# Fitting a helical minibinder to profilin

This site on profilin, from a fish of the Clupeocephala, poses a problem of mixed chemistry. Nonpolar side chains lie beside arginines, lysines, histidines and carboxylates, so a binder has to cover greasy surface while accommodating polar groups that are costly to strip of water.

The target sequence is: MAEWRDYIKATLKEKFVEDVAIVGLYDNKAVWASKPGGVLAAICPPEVEALVGKDRGSLLQEGVSVGGRKMAVIRDHMTGPETEILFIDIRTKGSESLALTVALTTKALVFVMGKRGVHGGIVNKKVCDMAKYLRERGV

The starting design, a 66-residue minibinder, is: SEPEREARRARERLDRARAPKMAMFRRADEKGYENFSPEEERELQRLLDVADDAREEYKRAARRAA

This is the structural model for those sequences.
Amino acid sequence: MAEWRDYIKATLKEKFVEDVAIVGLYDNKAVWASKPGGVLAAICPPEVEALVGKDRGSLLQEGVSVGGRKMAVIRDHMTGPETEILFIDIRTKGSESLALTVALTTKALVFVMGKRGVHGGIVNKKVCDMAKYLRERGV
Amino acid sequence: SEPEREARRARERLDRARAPKMAMFRRADEKGYENFSPEEERELQRLLDVADDAREEYKRAARRAA
Repeated sequence: MAEWRDYIKATLKEKFVEDVAIVGLYDNKAVWASKPGGVLAAICPPEVEALVGKDRGSLLQEGVSVGGRKMAVIRDHMTGPETEILFIDIRTKGSESLALTVALTTKALVFVMGKRGVHGGIVNKKVCDMAKYLRERGV
Repeated sequence: SEPEREARRARERLDRARAPKMAMFRRADEKGYENFSPEEERELQRLLDVADDAREEYKRAARRAA
């Protein structure tokens, strides 16, 4: 618990990071750690289920909900071999759209949202590096 | 009926709005999203908004035709 809080704090120190969350896949899909008061703190089990669910086509056409906010799916790589980091690239909607990437570990999903003006590729690389690090630690 | 014709026209507009959005998604997959220029990122955001507006218009027209 304290370890996850420190990890969240370290991630938030990156200048381009707006929000971050780590959400368990198997503990009633609970948020393990998040930025206090951030949008990602409000992630709920149906949203997790949609992100890892079987219906991938609907995600690209209709988008997803994350933290109660509807968002667009840009690139869906949540299906593939376990030897690769699986992820989904998302953007918030509206005039101040923010990039969000969600990556899959063995036991969790890692979410990072970038600040205004931050390129989605920068966010993607950060989240995929985090997921790789966590998988190496057995998460 | 006029509501049904309006819904069909709204669906056609939605399909036209979605096509360039989906082409941009394919480009992100092919070249890597990390390789988009700032200009490509801005265009992607615009296309998302256009398609979303068209979807909301279609949903309203479809309800009227139901």

All structures here are computational predictions, and each outcome is judged from the modelled interface rather than measured.

The binder lays two helices across the target strands bearing Ile74, Arg75 and Arg91, while its connecting loop reaches toward the target's His119. Each variant is made from, and compared with, the best design so far, which I call the reference.

## The loop and the second helix

The F36S mutant should bind the target far less avidly than the reference. The binder's Phe36 hydrogen-bonds to the target's His119 through the backbone, which serine could also do, yet the variant has no reliable placement on the target. That contact does not explain the loss; perhaps a bulky nonpolar side chain keeps the loop in shape.

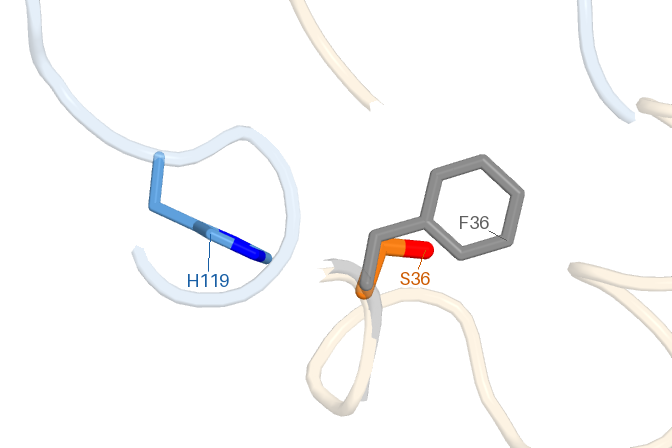
F36S is shown with the old side chain in gray, the new one in orange and the target's His119 in blue. Here and below, any dashes link polar atoms that lie close in one sampled model; some don't hold up in repeat predictions, and the text doesn't count them.

E41Q is likely a setback. Glu41, on the binder's second helix, forms a salt bridge with the target's Arg91 and rests against His119. Glutamine leaves the docking uncertain, possibly because it gives up the charge while keeping a polar tip that still needs partners.

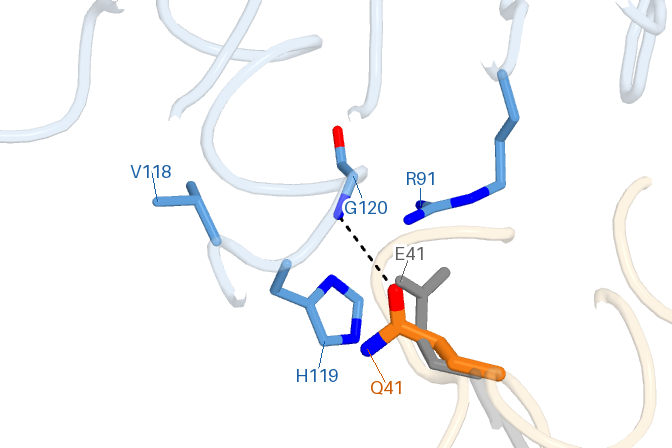
E41Q beside the target's Arg91, Val118, His119 and Gly120.

Here's the takeaway for E41S/R55N: predicted binding deteriorates sharply. The changes remove the charges that pair the binder's Glu41 and Arg55 with the target's Arg91 and Glu62, respectively, although Arg55 also sits near the like charge of target Lys93. No trustworthy complex emerges, and the blame cannot be apportioned.

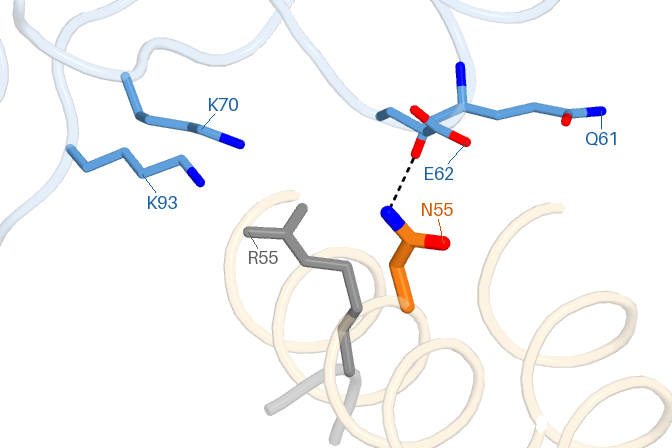
R55N near the target's Gln61, Glu62, Lys70 and Lys93.

The M22T/Q45W variant is predicted to be a weaker binder than the reference. Met22, on the first helix, only grazes the target's Leu60 and Gln61, while Gln45, on the second, lies against target Arg91 and Ser97. An indole may be too bulky for that polar spot, but with paired changes and an unsettled model this is a guess.

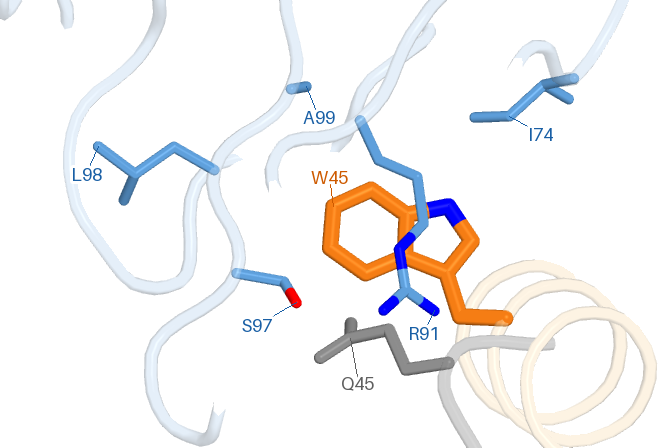
Q45W among the target's Ile74, Arg91 and Ser97.

The E34M/F36L mutant should bind less avidly than the reference. In the binder's loop, Glu34 pairs with the target's Arg75 and touches Gly121, and Phe36 makes the backbone bond to His119. Methionine cannot form the ion pair and leucine trims the bulk at 36, but the uncertain model cannot separate these effects.

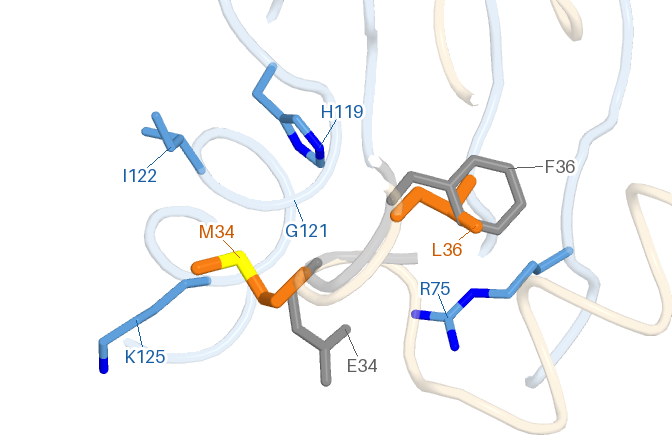
E34M/F36L with the target's Arg75, His119 and Gly121.

Y33E/D52E is likely a major setback. The binder's Tyr33 spreads over the target's Ile74, Asp89 and Gly120 and hydrogen-bonds to Arg91, while its Asp52 pairs with target Lys93. The variant cannot be placed with confidence. I suspect the exchange of a ring for a carboxylate near Asp89, though the longer acid at 52 may contribute.

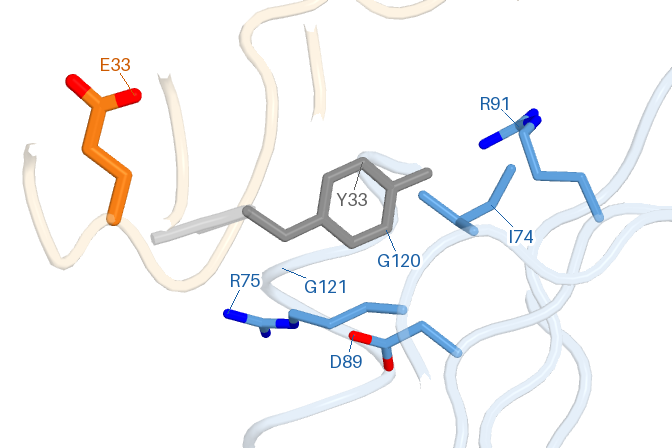
Y33E, laid onto the reference pose, with the target's Ile74, Asp89, Arg91 and Gly120.

For G32E, the takeaway is that modelled binding deteriorates. The loop's Gly32 scarcely reaches the target's Arg75, and although glutamate offers a complementary charge, no convincing arrangement results. The loop may need a backbone conformation that glycine adopts more easily.

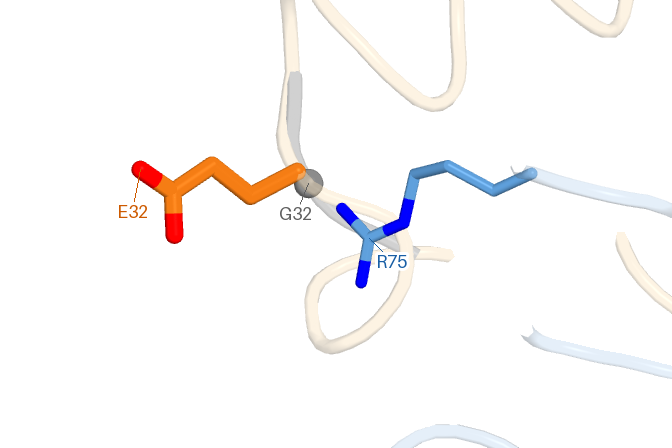
G32E near the target's Arg75.

The E41M variant is a stronger binder than the reference in the prediction. Met41 gives up the salt bridge to the target's Arg91 but stays against His119. The binder's Gln45 switches from packing against Arg91 to hydrogen-bonding with it, and its Phe25 gains contact with target Val73. Since glutamine also removes the charge and fares worse, the benefit plausibly comes from a long nonpolar side chain. E41M is carried forward.

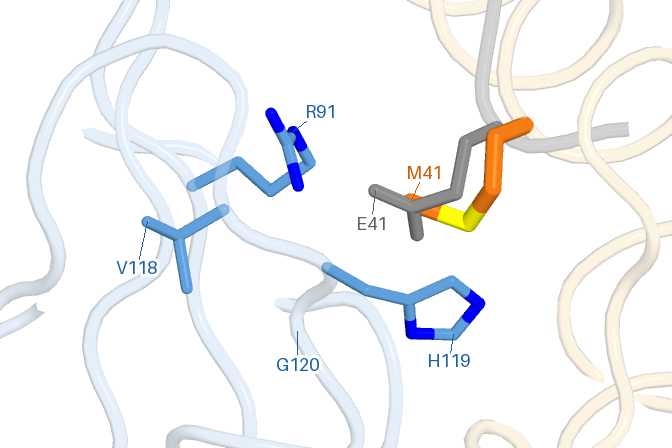
E41M beside the target's Arg91, Val118, His119 and Gly120.

## The loop beside the target's Arg75 and His119

The F36S mutant, now made with Met41 present, should bind far less avidly than the reference. Phe36 still shows only its backbone bond to the target's His119, and serine again leaves the complex ill defined. The repetition supports a structural role for the side chain.

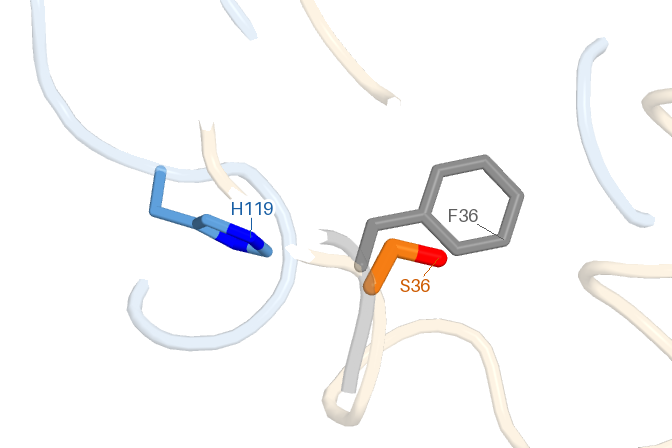
F36S, superimposed on the reference pose, with the target's His119.

E34D is likely a large step backward. Aspartate keeps the charge with which the binder's Glu34 engages the target's Arg75, but is a methylene shorter, and the variant finds no dependable docking. Charge alone is evidently insufficient; reach or loop geometry may be what suffers.

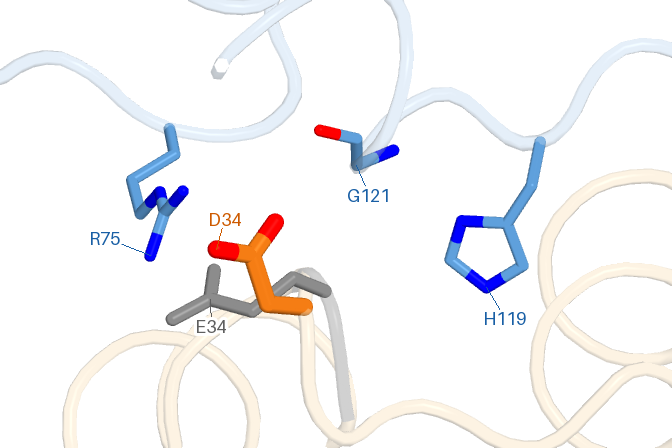
E34D, laid onto the reference pose, near the target's Arg75, His119 and Gly121.

The upshot for E34S/D52M is that predicted binding falls steeply. The binder loses the carboxylates that pair with the target's Arg75, from the loop, and Lys93, from the second helix. Either change could be responsible, and the model is too doubtful to show what the replacements touch.

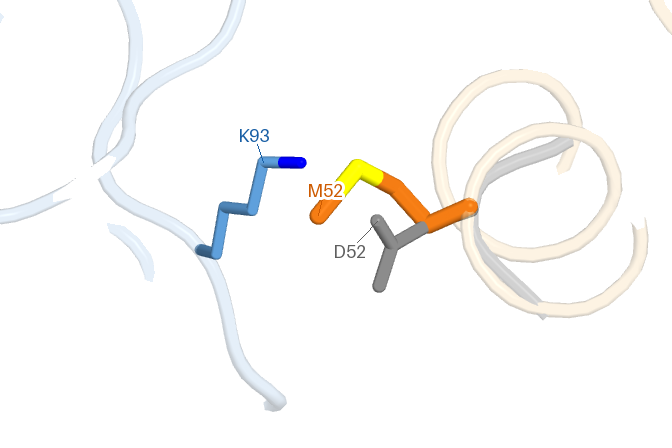
D52M, overlaid on the reference pose, beside the target's Lys93.

## The first helix and the adjoining loop

The R18T/D29H variant is expected to bind about as well as the reference. The binder's Arg18 hydrogen-bonds to the target's Gln61 and pairs with Glu62, whereas Thr18 merely brushes Gln61. Its Asp29 leans on target Arg75 and hydrogen-bonds to His77, whereas His29 just skims Arg75. Binder residues Phe25, Ala28 and Arg55 also lose their respective interactions with Leu60, Arg75 and Glu62. The contacts do not explain why this costs so little, and the reference stays.

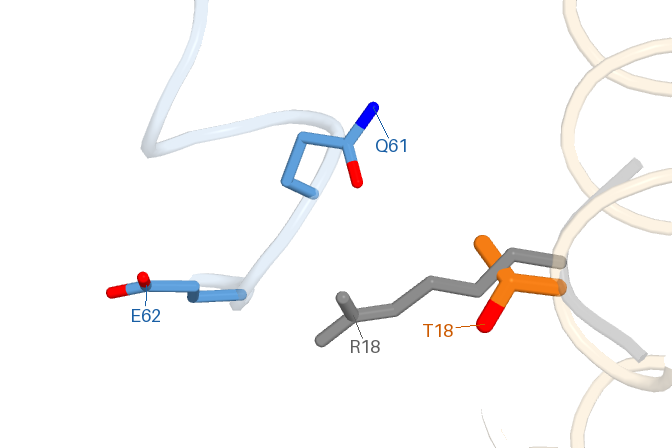
R18T near the target's Gln61 and Glu62.

The A28V mutant should bind more avidly than the reference. Ala28, late in the first helix, makes a backbone hydrogen bond to the target's Arg75; valine packs against that arginine instead. The added nonpolar surface probably suits the arginine's aliphatic stem. The binder's Glu34 loses its salt bridge to Arg75, so that pair appears dispensable here. A28V joins E41M in the reference.

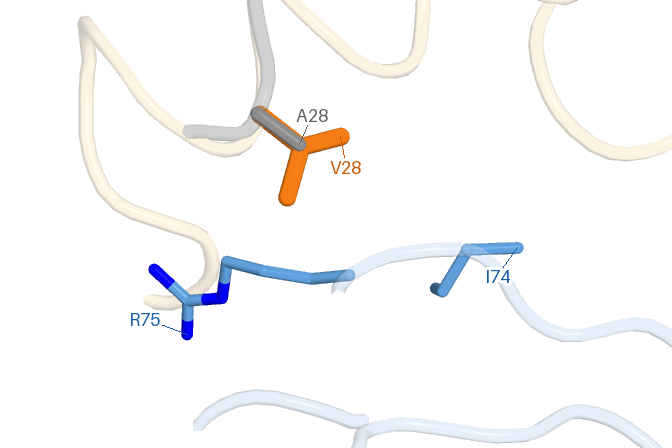
A28V with the target's Ile74 and Arg75.

Y33L/E34S is likely a severe setback. The binder's Tyr33 now covers the target's Ile74, Asp89, Gly120 and Gly121 and hydrogen-bonds to Arg91, while its Glu34 only grazes His119 and Gly121. No reliable complex is predicted. Leucine may be a poor substitute for a broad, flat ring, but E34D warns against assuming that the change at 34 is harmless.

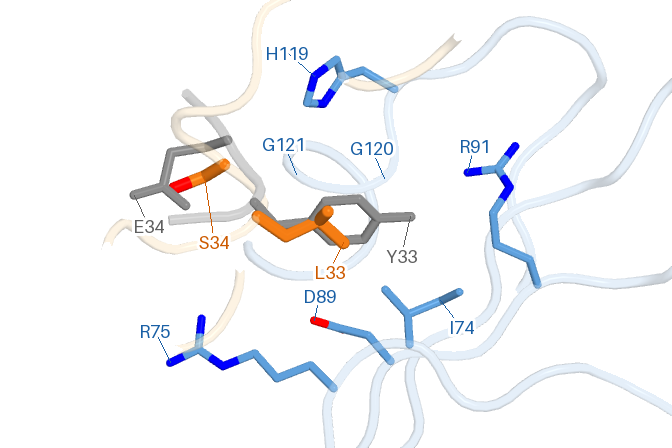
Y33L/E34S among the target's Ile74, Arg75, Asp89, Arg91 and Gly121.

Here's the takeaway for F25L/Y33G: computed binding deteriorates greatly. The binder's Phe25 sits on the target's Leu60, Val73 and Ile74, and leucine at least remains nonpolar. Glycine removes the whole Tyr33 side chain and probably loosens the loop, making it the likelier culprit, though the variant's placement is too uncertain to confirm that.

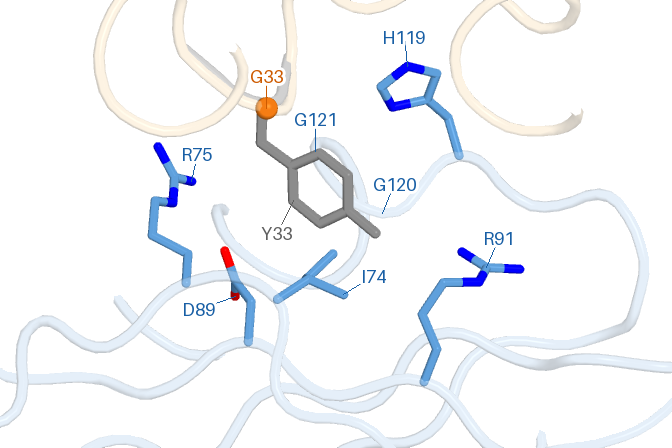
Y33G with the target's Ile74, Asp89, Arg91 and Gly120.

The R18A/D29L variant is predicted to be a much weaker binder than the reference, with no well-defined docking. Alanine cannot keep Arg18's salt bridge to the target's Glu62, nor can leucine's side chain replace Asp29's hydrogen bond to target His77. Because threonine and histidine are tolerated on an earlier reference, losing polarity at one or both positions may matter more than losing charge.

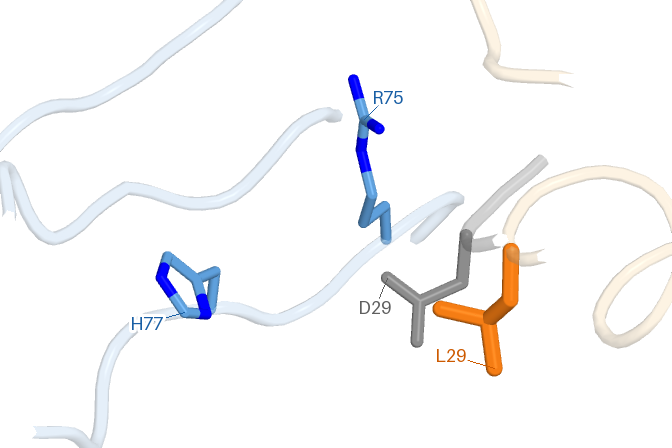
D29L beside the target's Arg75 and His77.

The F36L mutant should bind much as the reference does. Leu36 keeps the backbone bond to the target's His119, although the binder's Val28 loses its packing against Arg75. Set beside serine, this suggests that nonpolar bulk suffices at 36, and it casts suspicion on E34M in the earlier pair. The change is not retained.

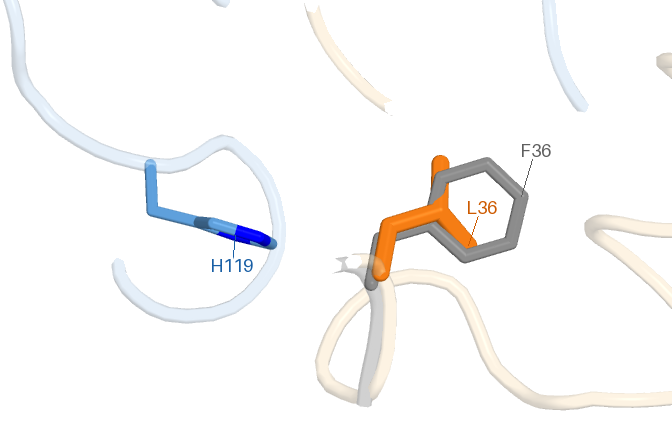
F36L near the target's His119.

F25L/D29E is likely a large improvement. Leu25 keeps contact with the target's Ile74 but relinquishes Leu60 and Val73. Glu29, like the aspartate, lies against target Arg75 and His77 and hydrogen-bonds to the histidine. Elsewhere, the binder's Arg18 and Gln45 gain hydrogen bonds to the target backbone at Gln61 and Thr92, respectively, and its Tyr33 gains contact with Arg75 while losing the bond to Arg91. A smaller hydrophobe and a longer acid may let the binder seat better, but neither can be credited alone. Both are kept.

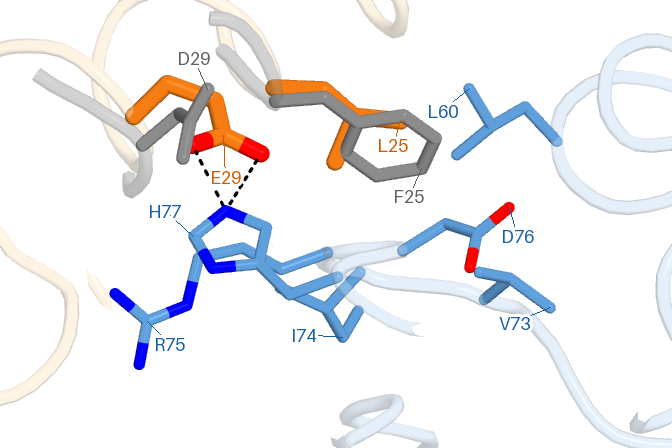
F25L/D29E with the target's Leu60, Val73, Ile74, Arg75 and His77.

## The interface as a whole

The best design carries F25L/A28V/D29E/E41M, has a confidently modelled interface and is predicted to bind far better than the start.

Its sequence is: SEPEREARRARERLDRARAPKMAMLRRVEEKGYENFSPEEMRELQRLLDVADDAREEYKRAARRAA

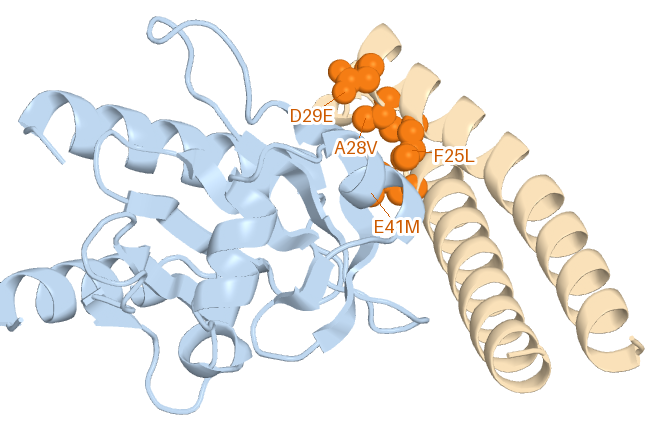
The final complex, with the target in pale blue, the binder in pale orange and side chains that differ from the start as orange spheres.

The predictions favor a nonpolar cover for the target's Ile74, supplied by the binder's Leu25, Val28, Tyr33, Leu44 and Leu48. They also favor packing against the flanking arginines: valine over alanine at 28, beside Arg75, and methionine over glutamate or glutamine at 41, beside Arg91 and His119.

Around that center, the favored design is polar. On the first helix, Arg18 engages the target's Gln61 and Glu62, and Glu29 reaches His77. On the second, Gln45 hydrogen-bonds to target Arg91, Thr92 and Ser97, Asp52 and Asp53 pair with Lys93, and Arg55 pairs with Glu62. None of these binder positions is tested alone, so their individual worth is uncertain.

In the binder's loop, the predictions favor keeping Gly32, Tyr33 and Glu34, with phenylalanine or leucine at 36. They argue against a small polar residue at 36, a shorter acid at 34 or glutamate at 32 and, on the evidence of paired changes, against removing the ring at 33 or making both 18 and 29 nonpolar.